# Exploring a minibinder for a Shewanella DUF3389 protein

The target is a DUF3389 domain-containing protein from Shewanella.

Target sequence: MVIEFSQGKIILTPFEVQVRLSTSGTTMYAMVEDIKFVDQALIINADAGAVRWSLRLDTLEQLNSIREELGIG

Starting minibinder: SYRVRYEMPGEPPIYLPFPSKRDMDEFYDLLLRLVVKHPEVPVTILELYEPVPPPIAPSFINLGPDDEAARRFEEDARELYEEFMRRKGQ

The predicted pose of the binder on its target:
Amino acid sequence: MVIEFSQGKIILTPFEVQVRLSTSGTTMYAMVEDIKFVDQALIINADAGAVRWSLRLDTLEQLNSIREELGIG
Amino acid sequence: SYRVRYEMPGEPPIYLPFPSKRDMDEFYDLLLRLVVKHPEVPVTILELYEPVPPPIAPSFINLGPDDEAARRFEEDARELYEEFMRRKGQ
């Protein structure tokens, strides 16, 4: 599944999340089990120890769609 | 090298160097808390540890964004970094 948002797109598979930022061309990668949400700030935070990144989404609906697709809380 | 990179759309990325992974991770947490306090700014943060030697001075931009909210965030981020590095004995 692909979710488009103001900074680029998020590509979701059953095991992983890929973020592609359209302005900088940056690609970020995380396993589903490493993803956490900060709902009030619309933030996805990835923390795999060696790879950490955070991204702000545009809407709570986008965040909830990602949460449901990944099956995590 | 260990760096925290953050960026706001339309602006060059900012790189903040650290002497260790522990310091980089600690600052990452502080910066994320700051991002939460600035909900109007679309900030992306990531950690970098690369063998490539950068010019290691912090890359803050004084001719900063035209957006007042983004400028306030960058001022707070600069103060946070400077205080953090001062506590570490620079």

All structures and binding outcomes here come from computation, and none has been measured.

## 1. Positions 42 and 49

The first mutant changes P to V at position 42, in a loop, and Y to F at position 49, in strand 3. Predicted binding is about the same. V42 rests against the target's Q7 as proline does, and F49 keeps the contact with target A50, suggesting that the tyrosine hydroxyl adds little. The starting sequence remains the working design.

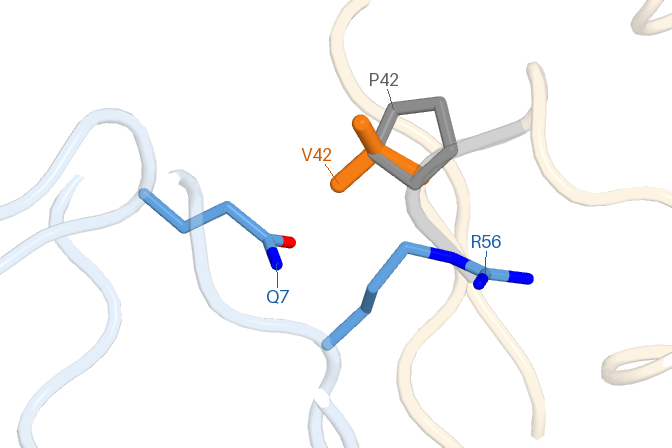
P to V at position 42 near target Q7 and R56, with the old side chain gray, the new one orange and target residues blue. Only one of the repeated predictions is pictured each time, with dashes for its possible hydrogen bonds; a bond that most other predictions lack is treated as absent in the text.

## 2. Positions 28 and 35

Helix 1 takes two replacements, Y to W at position 28 and V to I at position 35, and is predicted to bind more weakly. Binder Y28 hydrogen bonds to target N45 and S54 and to the backbone of W53 and S54. Tryptophan still lies against this surface but makes none of those bonds, and the binder's Y49 loses touch with target A50. I35 keeps its backbone bond to target R56, so the missing hydroxyl is the likelier cause, though neither replacement is tested alone.

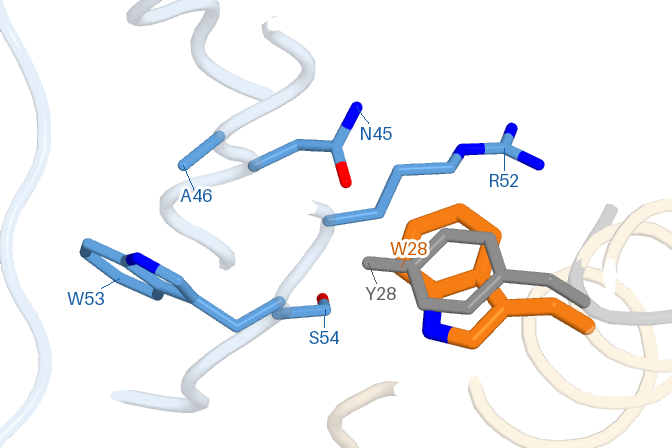
Y to W at position 28, beside target N45, A46, R52, W53 and S54.

## 3. Position 25

With D to Y at position 25, in helix 1, the binder is predicted to bind more weakly. The aspartate forms a salt bridge with target R52, whereas tyrosine offers only a backbone hydrogen bond. A neutral ring seems a poor substitute for a negative charge beside this arginine.

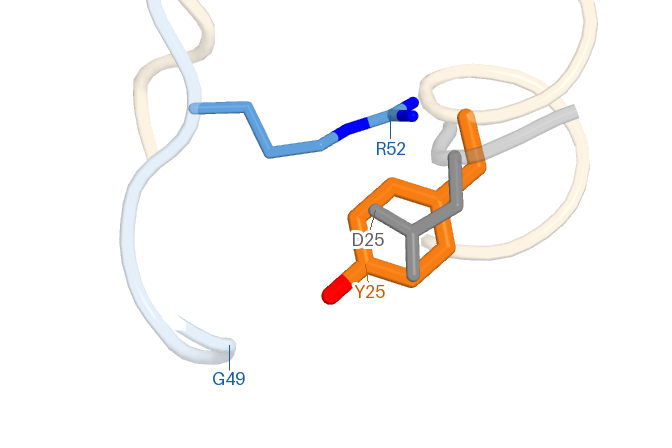
D to Y at position 25, with target G49 and R52.

## 4. Position 46

Changing L to M at position 46, in strand 3, leaves predicted binding essentially unchanged. Both side chains nestle against target M28 and W53, so this patch appears to accept either hydrophobic shape. The working design keeps leucine.

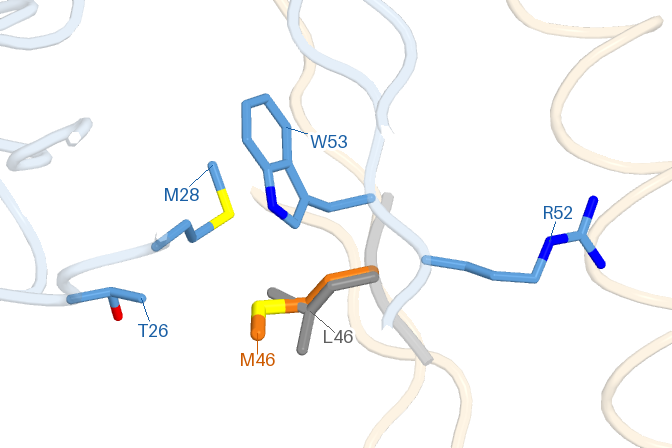
L to M at position 46, near target T26, M28, R52 and W53.

## 5. Position 42

This mutant has P to G at position 42 and is predicted to bind more tightly. Proline's contact with target Q7 becomes a backbone hydrogen bond. Binder E7 also gains a bond to target T26, while binder Y28 and T44 lose bonds to target S54 and Q7, respectively. Valine makes no difference here in the first mutant, so glycine's flexibility may be what helps the loop settle. G42 joins the working design.

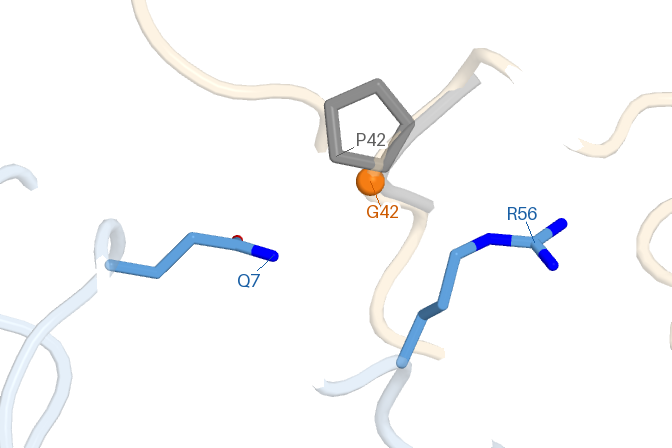
P to G at position 42, with target Q7 and R56.

## 6. Positions 9 and 38

Two loop replacements, P to E at position 9 and H to Y at position 38, give a mutant predicted to bind much more weakly. E9 keeps proline's contact with target Q7 and adds a hydrogen bond to S6. Y38, however, lacks the histidine's backbone bond to target R56, and binder V35 loses its bond there too, although P39 gains one. Hydrogen bonds along strand 1 also rearrange. Disturbing the hold on R56 may outweigh the new contacts.

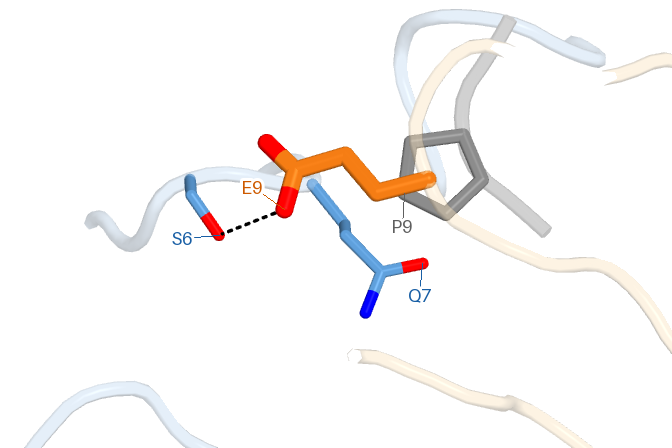
P to E at position 9, next to target S6 and Q7.

## 7. Positions 25 and 47

Here D to S at position 25 accompanies E to K at position 47, in strand 3. The pair is predicted to bind far more weakly, and the binder cannot be placed reliably. Both original residues form salt bridges with target R52. Removing them and putting a positive charge beside the arginine plausibly turns attraction into repulsion.

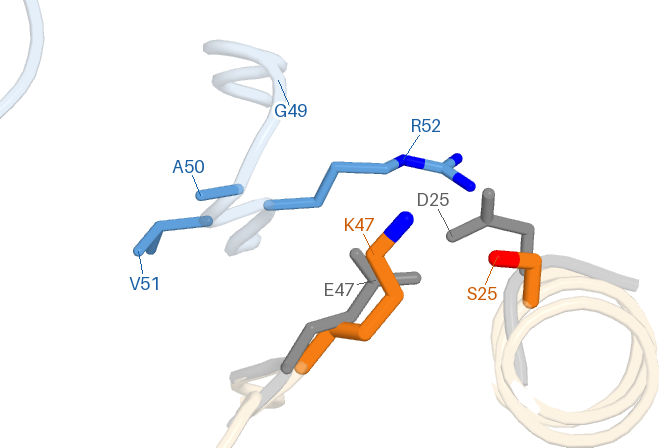
E to K at position 47 and D to S at position 25, near target G49, A50, V51 and R52.

## 8. Positions 6 and 13

With Y to F at position 6, in strand 1, and P to R at position 13, in strand 2, the mutant is predicted to bind more tightly. Neither original residue has a lasting target contact, nor does F6. The long R13 side chain can donate hydrogen bonds, and it reaches target T26 and the backbone of S24. That is a plausible source of the gain, though F6 could contribute indirectly. Both enter the working design.

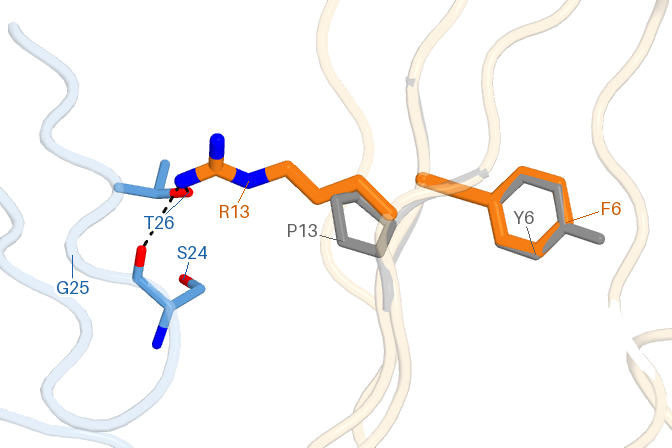
P to R at position 13 and Y to F at position 6, with target S24, G25 and T26.

## 9. Positions 35 and 47

Combining V to I at position 35 with E to V at position 47 yields a design predicted to bind more weakly. I35 retains its backbone bond to target R56, and V47 still pairs with the backbone of target R52, but the salt bridge is gone. Binder K21, L32 and L46 lose contacts with target G49, I43 and M28, while Y28 regains its bond to S54. The lost charge probably matters, but isoleucine may share the responsibility.

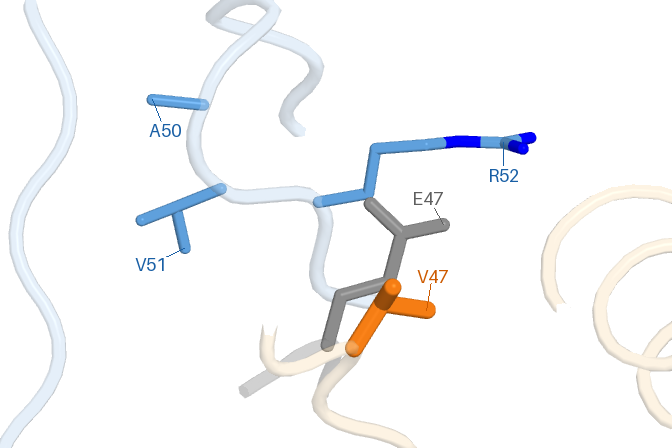
E to V at position 47, beside target A50, V51 and R52.

## 10. Position 9

On its own, P to E at position 9 is predicted to bind more weakly. Proline sits against target Q7, while glutamate only grazes S6, Q7 and T23. Binder Y28 recovers its bond to target S54, apparently without making up the difference. Proline's rigidity may help hold this loop in place.

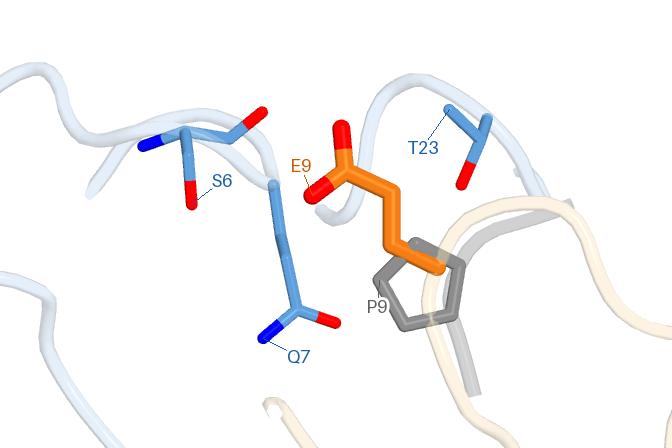
P to E at position 9, with target S6, Q7 and T23.

## 11. Positions 25 and 41

This mutant pairs D to Y at position 25 with V to Y at position 41, in a loop. It is predicted to bind much more weakly, with no dependable placement. Y25 again removes a salt bridge to target R52, and the bulky Y41 may crowd the spot where valine's backbone bonds to target R56.

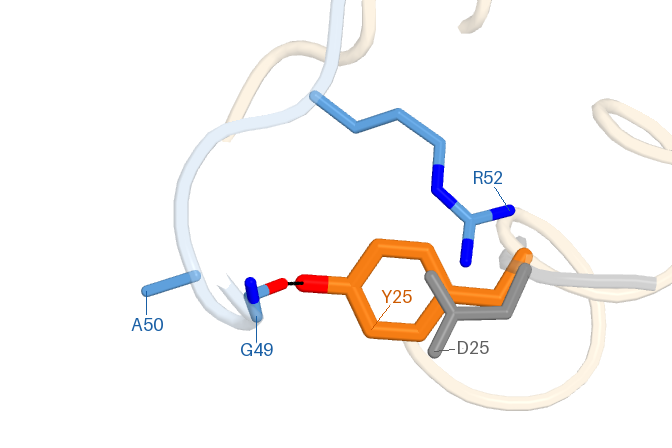
D to Y at position 25, near target G49, A50 and R52.

## 12. Positions 28 and 45

After Y to F at position 28 and I to R at position 45, in strand 3, the binder is predicted to bind far more weakly, and its position is uncertain. Phenylalanine lacks the hydroxyl that can bond to target N45. Binder I45 pairs with the backbone of target S54, and arginine there brings positive charge toward a strand already bearing R52 and R56. Either change could be responsible.

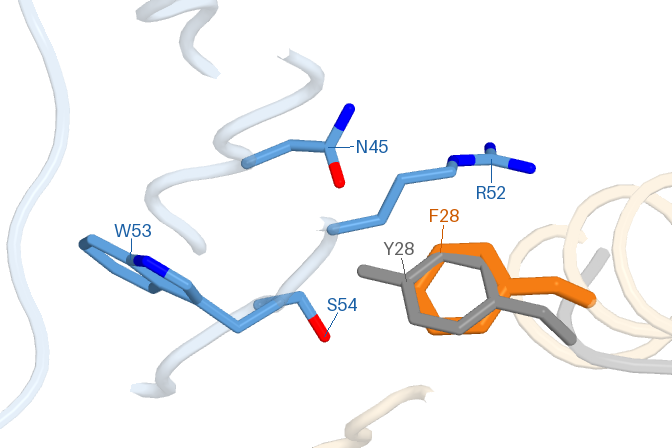
Y to F at position 28, with target N45, R52, W53 and S54.

## 13. Positions 29 and 47

The replacements are D to S at position 29, in helix 1, and E to K at position 47. This mutant is predicted to bind much more weakly and has no trustworthy arrangement. Like binder D25 and E47, D29 forms a salt bridge with target R52. Both mutants containing K47 also remove an aspartate, so the effect of charge reversal cannot be separated out.

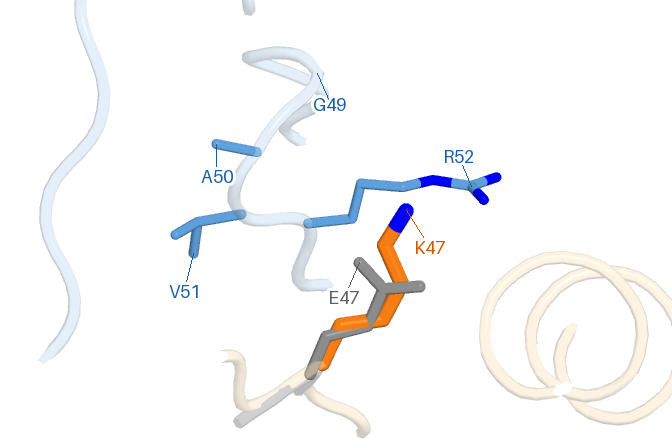
E to K at position 47, laid onto the earlier design's pose near target G49, A50, V51 and R52.

## 14. Positions 44 and 45

In strand 3, T to S at position 44 and I to T at position 45 are together predicted to bind far more weakly. T44 fits against the target's hydrophobic L21, M28 and L55, whereas serine, a methyl group shorter, only skims the surface. T45 keeps the backbone pairing with target S54, but binder E7 and Y28 lose hydrogen bonds. Smaller, more polar side chains probably seat this strand less snugly.

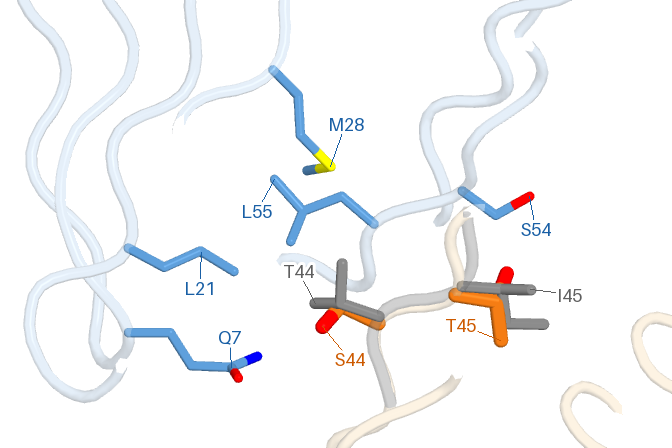
T to S at position 44 and I to T at position 45, with target Q7, L21, M28, S54 and L55.

## 15. Position 7

Shortening E to D at position 7, in strand 1, makes a mutant predicted to bind more weakly. Glutamate hydrogen bonds to target S24 and T26, but aspartate hardly reaches them, although binder Y28 regains its bond to target S54. With charge unchanged, length seems to be the issue.

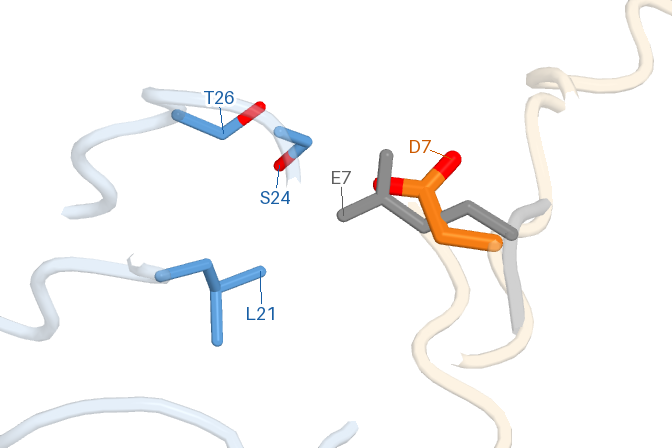
E to D at position 7, near target L21, S24 and T26.

## 16. Positions 9 and 45

With P to K at position 9 and I to K at position 45, the binder is predicted to bind much more weakly and finds no reliable position. The originals touch target Q7 and pair with target S54, respectively. Lysines may loosen both the loop and the strand, but their separate effects are unknown.

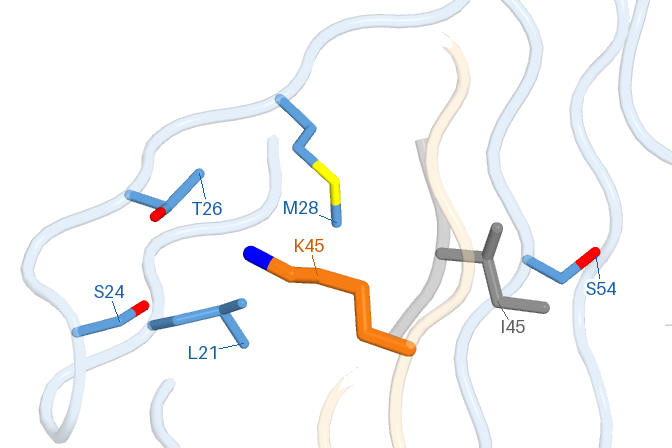
I to K at position 45, with target L21, S24, T26, M28 and S54.

## 17. Positions 32 and 35

Helix 1 receives L to D at position 32 and V to M at position 35. The result is predicted to bind far more weakly, with its placement unresolved. Binder L32 lies against target I43, a hydrophobic neighbor that would poorly suit aspartate's charge. Methionine could also upset the backbone bond from position 35 to target R56.

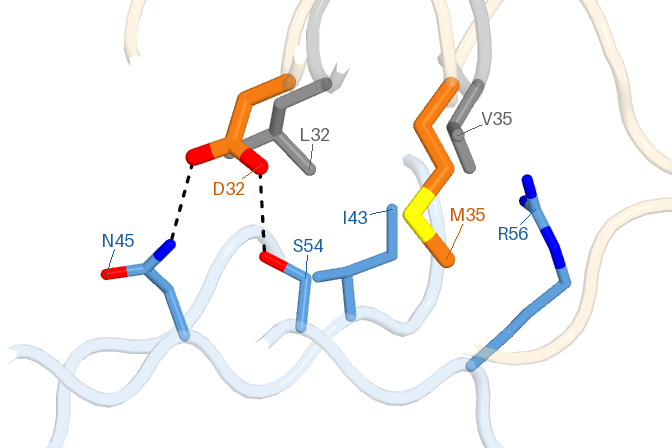
V to M at position 35 and L to D at position 32, near target I43, N45, S54 and R56.

## 18. Positions 2 and 82

This mutant carries Y to R at position 2, in the N-terminal loop, and E to R at position 82, in helix 2. It is predicted to bind much more tightly. Neither original residue steadily contacts the target, R2 only brushes target Y29, and R82 stays clear, so their own contacts do not explain the gain.

The binder shifts, however. Its R3 now pairs with the backbone of target M31, lies against that residue and forms a salt bridge with E33, while binder R5 and E7 give up their bonds to target S24 and T26. The new arrangement probably accounts for the gain, and both replacements are kept.

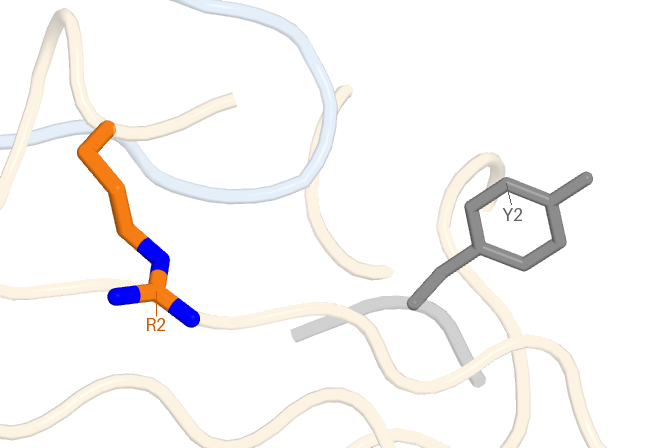
Y to R at position 2, with the old binder laid onto the new pose and no target residue close enough to draw.

## What the predictions favor

The best design carries R2, F6, R13, G42 and R82, and is predicted to bind much more tightly than the start.

Final sequence: SRRVRFEMPGEPRIYLPFPSKRDMDEFYDLLLRLVVKHPEVGVTILELYEPVPPPIAPSFINLGPDDEAARRFEEDARELYREFMRRKGQ

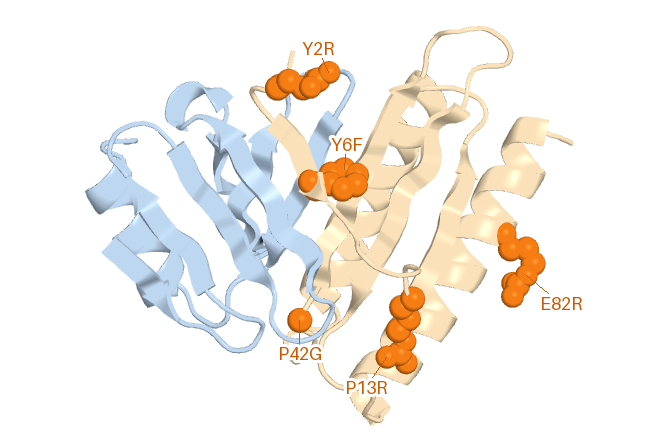
The final complex, with the target pale blue, the binder pale orange and side chains that differ from the start as orange spheres.

In this confidently modelled complex, the binder pairs with two target strands. Binder V43, I45, E47 and Y49 run along target R56, S54, R52 and A50, while binder R3, R5 and E7 pair with target M31, Y29 and T27. Positive R3 meets the target's acidic E33 and D34, and hydrophobic V4 and F6 cover target V51 and its neighbors. Binder G42 and R13 have no steady contacts in this arrangement, so their earlier roles may not carry over.

The predictions favor acidic residues at binder positions 25 and 47, and possibly 29, facing target R52. They favor tyrosine at 28 for hydrogen bonding to target N45 and S54, threonine at 44 against target L21 and M28, and leucine or methionine at 46. Proline at 9 and glutamate at 7 are preferred over the alternatives tried, though only before the shift. Binder V35, H38 and V41 hold target R56 through their backbones and look best left alone.

The things to avoid, judging largely from paired replacements, are positive charge at 45 or 47, aspartate at 32, smaller polar residues at 44 and 45, and bulky rings in the loop around target R56.